Mutations in a minibinder against a KilA-N domain-containing protein

The target was a KilA-N domain-containing protein from Betaproteobacteria.

Target sequence: MQHIVHATFQGLEVRFTDDGWFDATAAAAKFGKRPVDWLRLLETKRYITALSAARGISERTALIRAKRNSGTWMHPKLAVRFAQWLDIEFAVWCDEQIDELIRDGYARITDAERAHWRAMLELDKRDETSRIRASFGSHLMLMRKHELPDIRAERERLATLLQPCLLTH

Starting binder sequence: GEIEAKFEKFEEALADEDLSEDDLEVKMVLFEDEFAEKFGDDNKSAVKKRIVAIAKKNQPEDLTDEVKDRFLNN

All structures and changes in binding described here were computed, and none was measured.

1. The E25Y/D33S variant was compared with the starting design, the first incumbent, or best design so far. Binder Glu25 had formed salt bridges with target Arg34 and Arg40 and lain against Val36, while binder Asp33 had paired with target Lys45. Predicted affinity fell sharply, and the mutations were dropped. No reliable pose emerged. Removing carboxylates from a positively charged surface was a plausible cause, although the bulk of tyrosine may also have mattered.

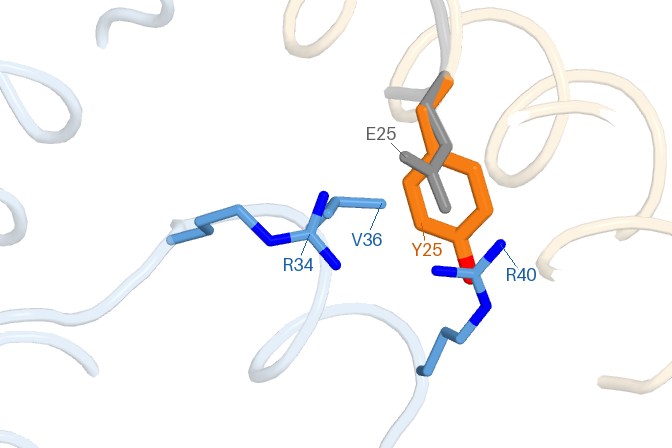
E25Y, with the variant laid onto the earlier design's pose, beside target Arg34, Val36 and Arg40 (old side chain gray, new one orange, target residues blue). Here and below, any dashes link polar atoms that lie close in one sampled model; the text follows the consensus of the predictions, so the two can differ.

2. E17Q/L30I altered binder Glu17, a loop residue that only grazed target residues 66 to 68, and binder Leu30, which rested on target Leu39, Arg60 and Ile64. The pair seemed to leave predicted affinity about intact, and the incumbent stayed. Gln17 made no lasting contact, and Ile30 retained only Arg60. Position 30 apparently tolerated another aliphatic residue of the same size, perhaps helped by small gains nearby, such as binder Asp33 meeting target Arg60.

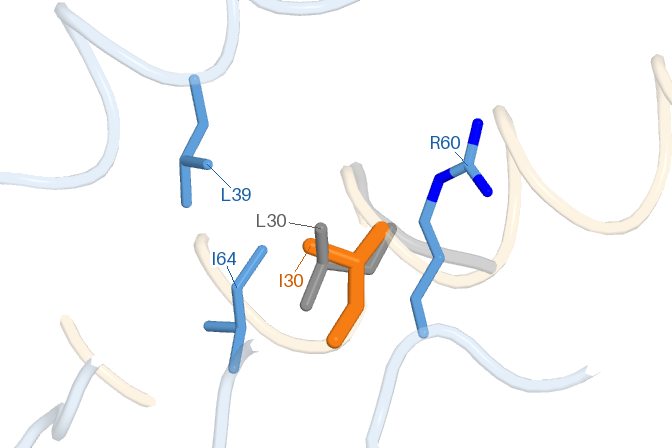
L30I beside target Leu39, Arg60 and Ile64.

3. In D22R/V29D, the mutations replaced binder Asp22, the salt-bridge partner of target Arg34, and binder Val29, which lay against target Val36 and Arg40. The modelled complex formed far less readily, and the variant was discarded. Asp29 gained salt bridges with target Arg40 and Lys45, but Arg22 merely leaned on Arg34, which also lost its pairing with binder Glu25. Placing like charges together and desolvating a carboxylate beside Val36 could each have outweighed the gains.

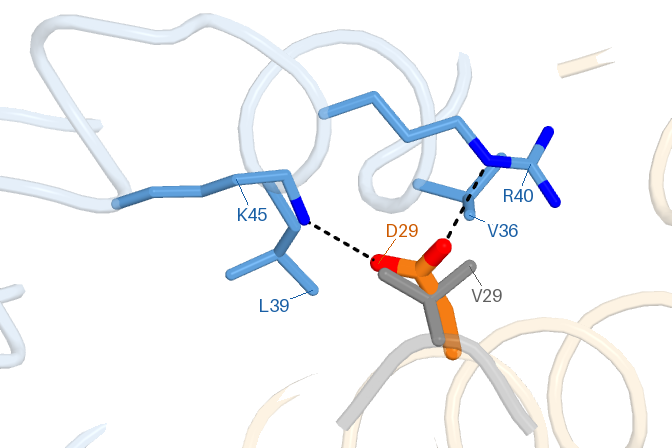
V29D beside target Val36, Leu39, Arg40 and Lys45.

4. K9A/L30D changed binder Lys9, which paired with target Glu59, and Leu30, the residue on target Leu39, Arg60 and Ile64. Interaction was predicted to be disfavoured, so the incumbent remained. Ala9 had no steady partner, and Asp30 formed a salt bridge with Arg60 while leaving Leu39 and Ile64. Isoleucine had lost those same contacts without evident harm, so the likelier costs were a charge near nonpolar residues or the missing lysine.

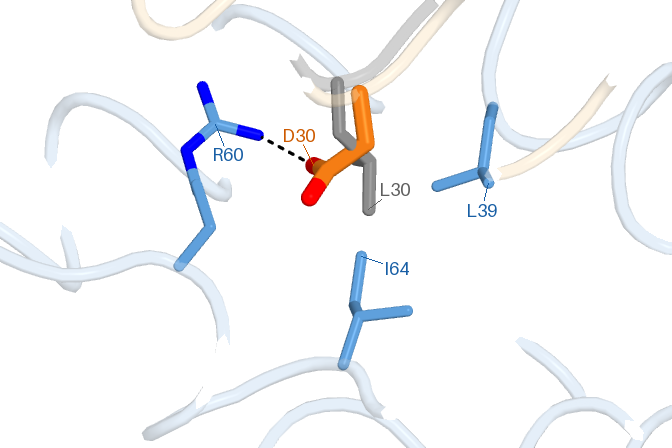
L30D beside target Leu39, Arg60 and Ile64.

5. V26A/R70E involved binder Val26, seated on target Val36 and Leu39, and binder Arg70, which lay near the like charges of target Arg34 and Arg40. Predicted affinity went down, and neither mutation was kept. Ala26 no longer reached Leu39. Glu70 formed salt bridges with both arginines but also approached the negative charge of target Asp37. Lost nonpolar packing or the new repulsion may have outweighed the improved pairing.

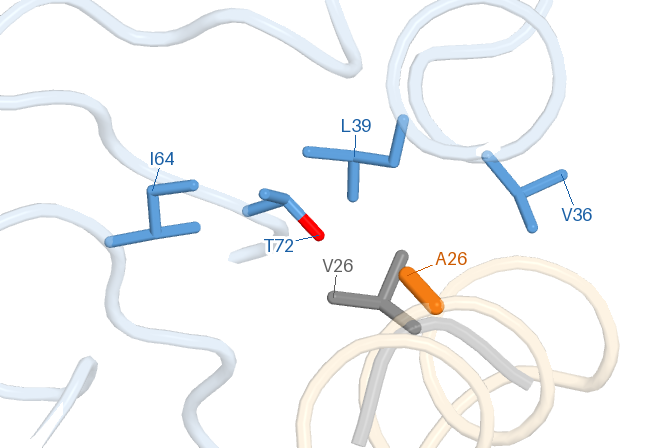
V26A beside target Val36, Leu39, Ile64 and Thr72.

6. L30E/E34T again replaced binder Leu30 at the patch of target Leu39, Arg60 and Ile64, together with binder Glu34, which brushed target Ser58, Glu59 and Arg60. The mutations seemed to diminish predicted affinity greatly and were rejected. The binder could not be placed with confidence. As with aspartate, a carboxylate probably suited position 30 poorly, though threonine, a weak helix former, could have contributed.

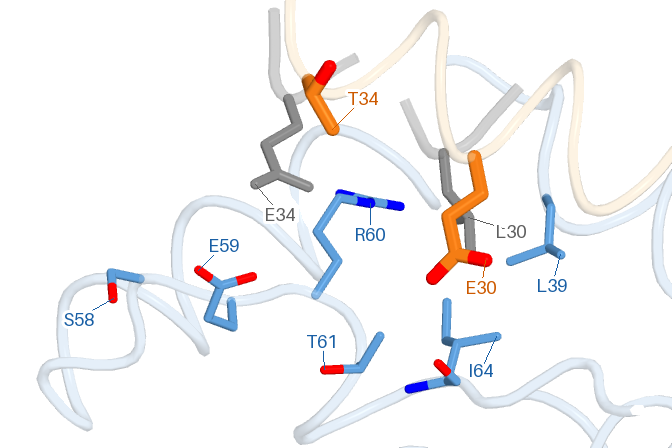
L30E and E34T beside target Leu39, Ser58, Glu59, Arg60, Thr61 and Ile64.

7. D33N/E37A neutralised acids on the binder's second helix. Asp33 had paired with target Lys45, while Glu37 had hydrogen-bonded to target Thr49 and paired with Arg60. The complex formed much less readily in the prediction, and the incumbent stood. Asn33 made hydrogen bonds to target Thr49, Arg60 and the Lys45 backbone, whereas Ala37 scarcely reached the target. Neutral hydrogen bonds were apparently poor substitutes for charge pairs on this basic surface.

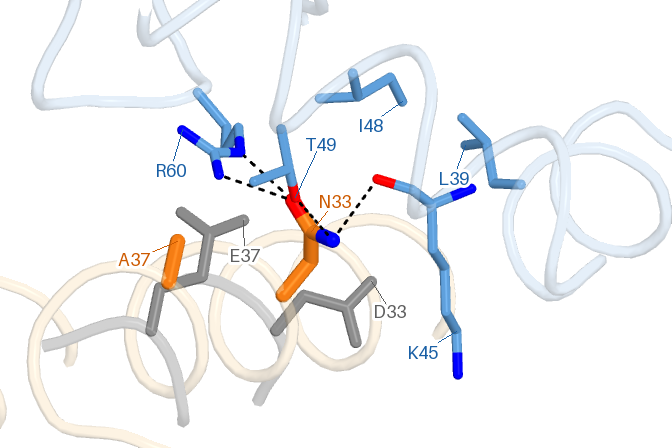
D33N and E37A beside target Leu39, Lys45, Ile48, Thr49 and Arg60.

8. D33S/E37D addressed the same binder residues, Asp33 at target Lys45 and Glu37 at target Thr49 and Arg60. Interaction was computed to be disfavoured, and the variant was set aside. Ser33 hydrogen-bonded to Arg60, and binder Glu32 took over the pairing with Lys45. Asp37 only skimmed Thr49 and made no salt bridge, which suggested that position 37 needed the reach of glutamate as well as its charge.

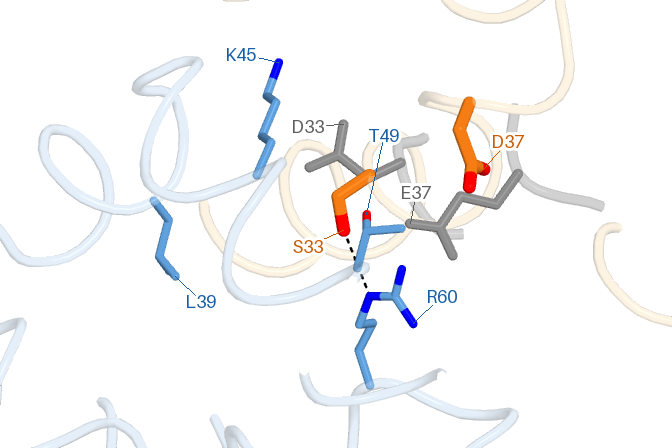
D33S and E37D beside target Leu39, Lys45, Thr49 and Arg60.

9. E17M/D33S combined a mutation of binder Glu17, at the fringe of target residues 66 to 68, with another replacement of Asp33, the partner of target Lys45. Predicted affinity declined, and the incumbent was retained. Met17 found no stable contact. Ser33 still touched Lys45 and binder Glu32 again supplied a salt bridge, but binder Glu37 lost its hydrogen bond to target Thr49. Since position 17 had tolerated glutamine, the loss of Asp33 was the likelier cause.

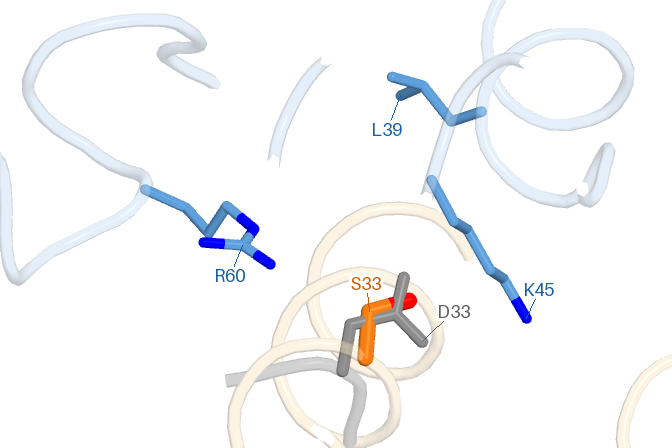
D33S beside target Leu39, Lys45 and Arg60.

10. E34D/R70K conserved charge at binder Glu34, loosely associated with target residues 58 to 60, and binder Arg70, near target Arg34 and Arg40. The pair seemed to leave predicted affinity essentially unchanged and was not adopted. Asp34 nestled against target Glu59 and Arg60, forming a salt bridge with Arg60 and a hydrogen bond to its backbone. Lys70 touched Arg40 and remained among like charges. The contacts did not explain why no benefit followed.

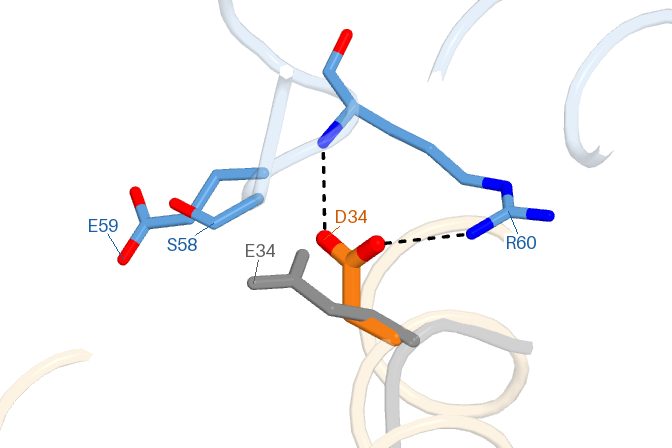
E34D beside target Ser58, Glu59 and Arg60.

11. V26I/V29M enlarged binder Val26, on target Val36 and Leu39, and binder Val29, on target Val36 and Arg40. The modelled complex formed less readily, so the valines stayed. Ile26 kept the same partners, while Met29 exchanged Val36 for Leu39. Binder Asp23 lost its hydrogen bond to target Thr72, and binder Glu25 its salt bridge with target Arg34. The added bulk may have shifted the helix enough to disturb these polar contacts.

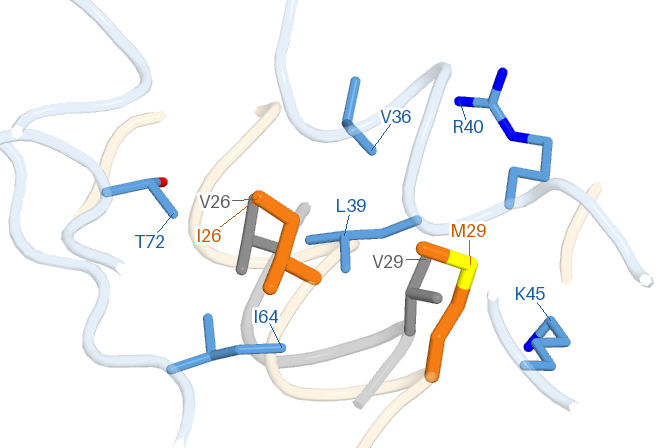
V26I and V29M beside target Val36, Leu39, Arg40, Lys45, Ile64 and Thr72.

12. L30W/R70Q replaced binder Leu30, on target Leu39, Arg60 and Ile64, and removed the charge of binder Arg70 near target Arg34 and Arg40. Interaction was predicted to be strongly disfavoured, and the variant was abandoned. Trp30 kept the leucine's partners and added target Ile48, while Gln70 hydrogen-bonded to Arg34. These contacts gave little sign of the decline. The indole may have crowded the site, since binder Asp23 and Glu37, on either side, lost packing against target Ala66 and Thr49 respectively.

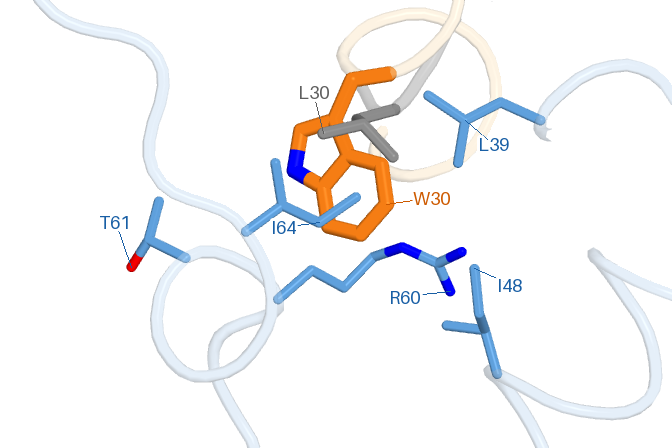
L30W beside target Leu39, Ile48, Arg60, Thr61 and Ile64.

13. D23Y/K27Y introduced aromatic rings at binder Asp23, which touched target Ala66 and Gly71 and hydrogen-bonded to Thr72, and binder Lys27, which lay on Ala66 and bonded to its backbone. Predicted affinity went down, leaving the incumbent in place. Tyr27 reproduced the lysine's contacts, but Tyr23 retained only Ala66, and binder Asp22 lost its salt bridge with target Arg34. The rings probably added bulk without finding a pocket.

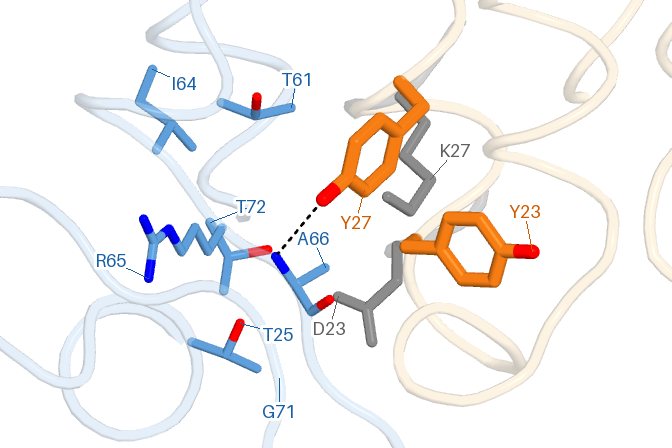
D23Y and K27Y beside target Thr25, Thr61, Ile64, Arg65, Ala66, Gly71 and Thr72.

14. D22E/E25Y lengthened binder Asp22, paired with target Arg34, and replaced binder Glu25, paired with target Arg34 and Arg40. The mutations seemed to diminish predicted affinity severely and were not kept. No dependable pose was obtained. Both variants containing E25Y had behaved this way, and D22E preserved charge, so tyrosine at position 25 was the stronger suspect, though it was never tested alone.

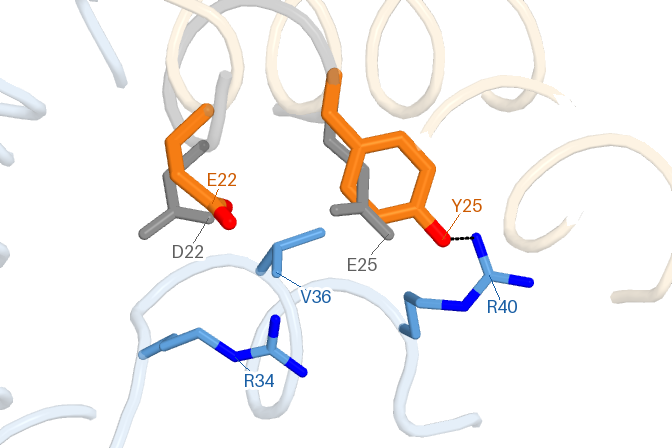
E25Y and D22E beside target Arg34, Val36 and Arg40.

15. D23S/E34D shortened binder Asp23, at target Ala66, Gly71 and Thr72, and binder Glu34, on the margin of target residues 58 to 60. The modelled complex formed more readily, and this variant became the incumbent. Ser23 rested on target Ala66 and Lys67, and Asp34 again engaged Arg60. Binder Asp18 and Leu19 made backbone hydrogen bonds to target Arg68, and binder Ser20 settled against it. The small serine may have let this loop approach. E34D had brought no gain alongside R70K, but the contributions here could not be separated.

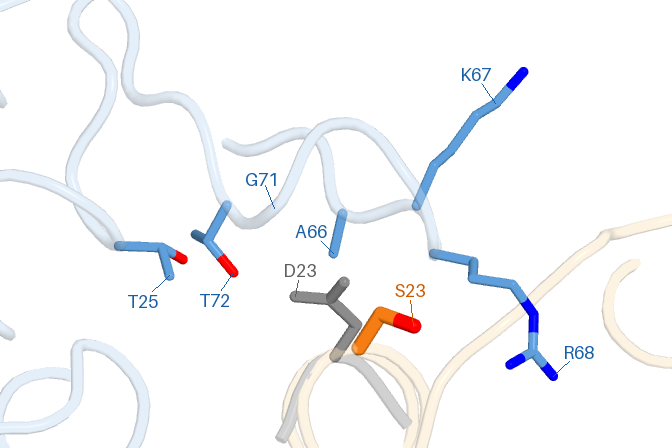
D23S beside target Thr25, Ala66, Lys67, Arg68, Gly71 and Thr72.

16. A13K/S20D, made on the new incumbent, changed binder Ala13, which had no steady contact, and Ser20, which touched target Arg68. Interaction was predicted to be favoured, and both mutations were carried forward. Lys13 formed a salt bridge with target Glu59, while Asp20 stayed against Arg68 and hydrogen-bonded to the backbone of target Asn69. Each new charge complemented its surroundings, and together they apparently outweighed the loss of the salt bridge between binder Asp22 and target Arg34.

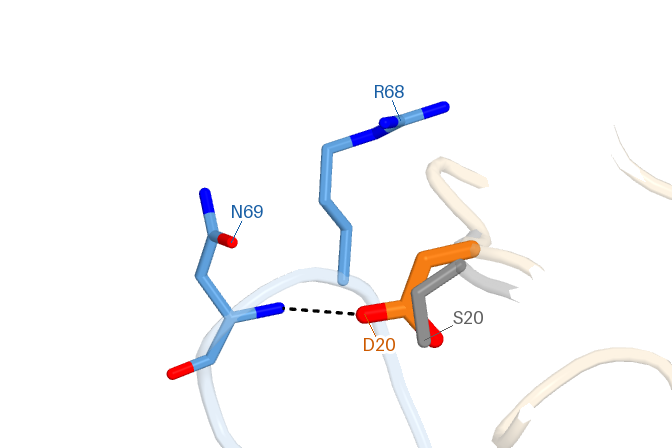
S20D beside target Arg68 and Asn69.

The best design overall carried A13K/S20D/D23S/E34D. Its interface was modelled with confidence, and its predicted binding far exceeded that of the starting design.

Final binder sequence: GEIEAKFEKFEEKLADEDLDEDSLEVKMVLFEDDFAEKFGDDNKSAVKKRIVAIAKKNQPEDLTDEVKDRFLNN

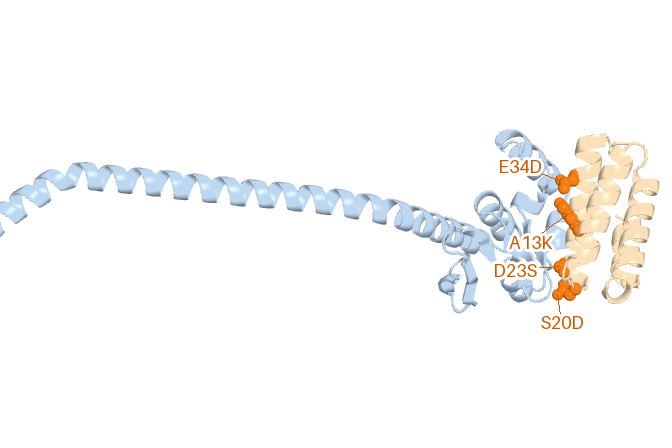
The whole final complex, with the target pale blue, the binder pale orange and the side chains that differ from the start as orange spheres.

For this target, the predictions favoured a helix with a compact nonpolar centre flanked by acids. Binder Val26, Val29 and Leu30 covered target Val36, Leu39 and Ile64, with isoleucine tolerated at position 30. Around them, binder Glu25 met target Arg34 and Arg40, Asp33 met Lys45, Asp34 met Arg60, and the longer Glu37 reached Thr49 and Arg60. The favoured design also had a small residue at binder position 23, an acidic loop at positions 18 to 20 against target Arg68 and Asn69, and a lysine at position 13 facing target Glu59.

Because mutations came in pairs, individual preferences remained inferences. On that basis, the predictions argued against neutralising binder positions 25, 33 or 37, shortening Glu37, placing arginine at 22, adding charge to the nonpolar centre, markedly changing the size of its residues, or putting aromatic rings along this face of the helix. New salt bridges or wider packing did not by themselves ensure better predicted binding.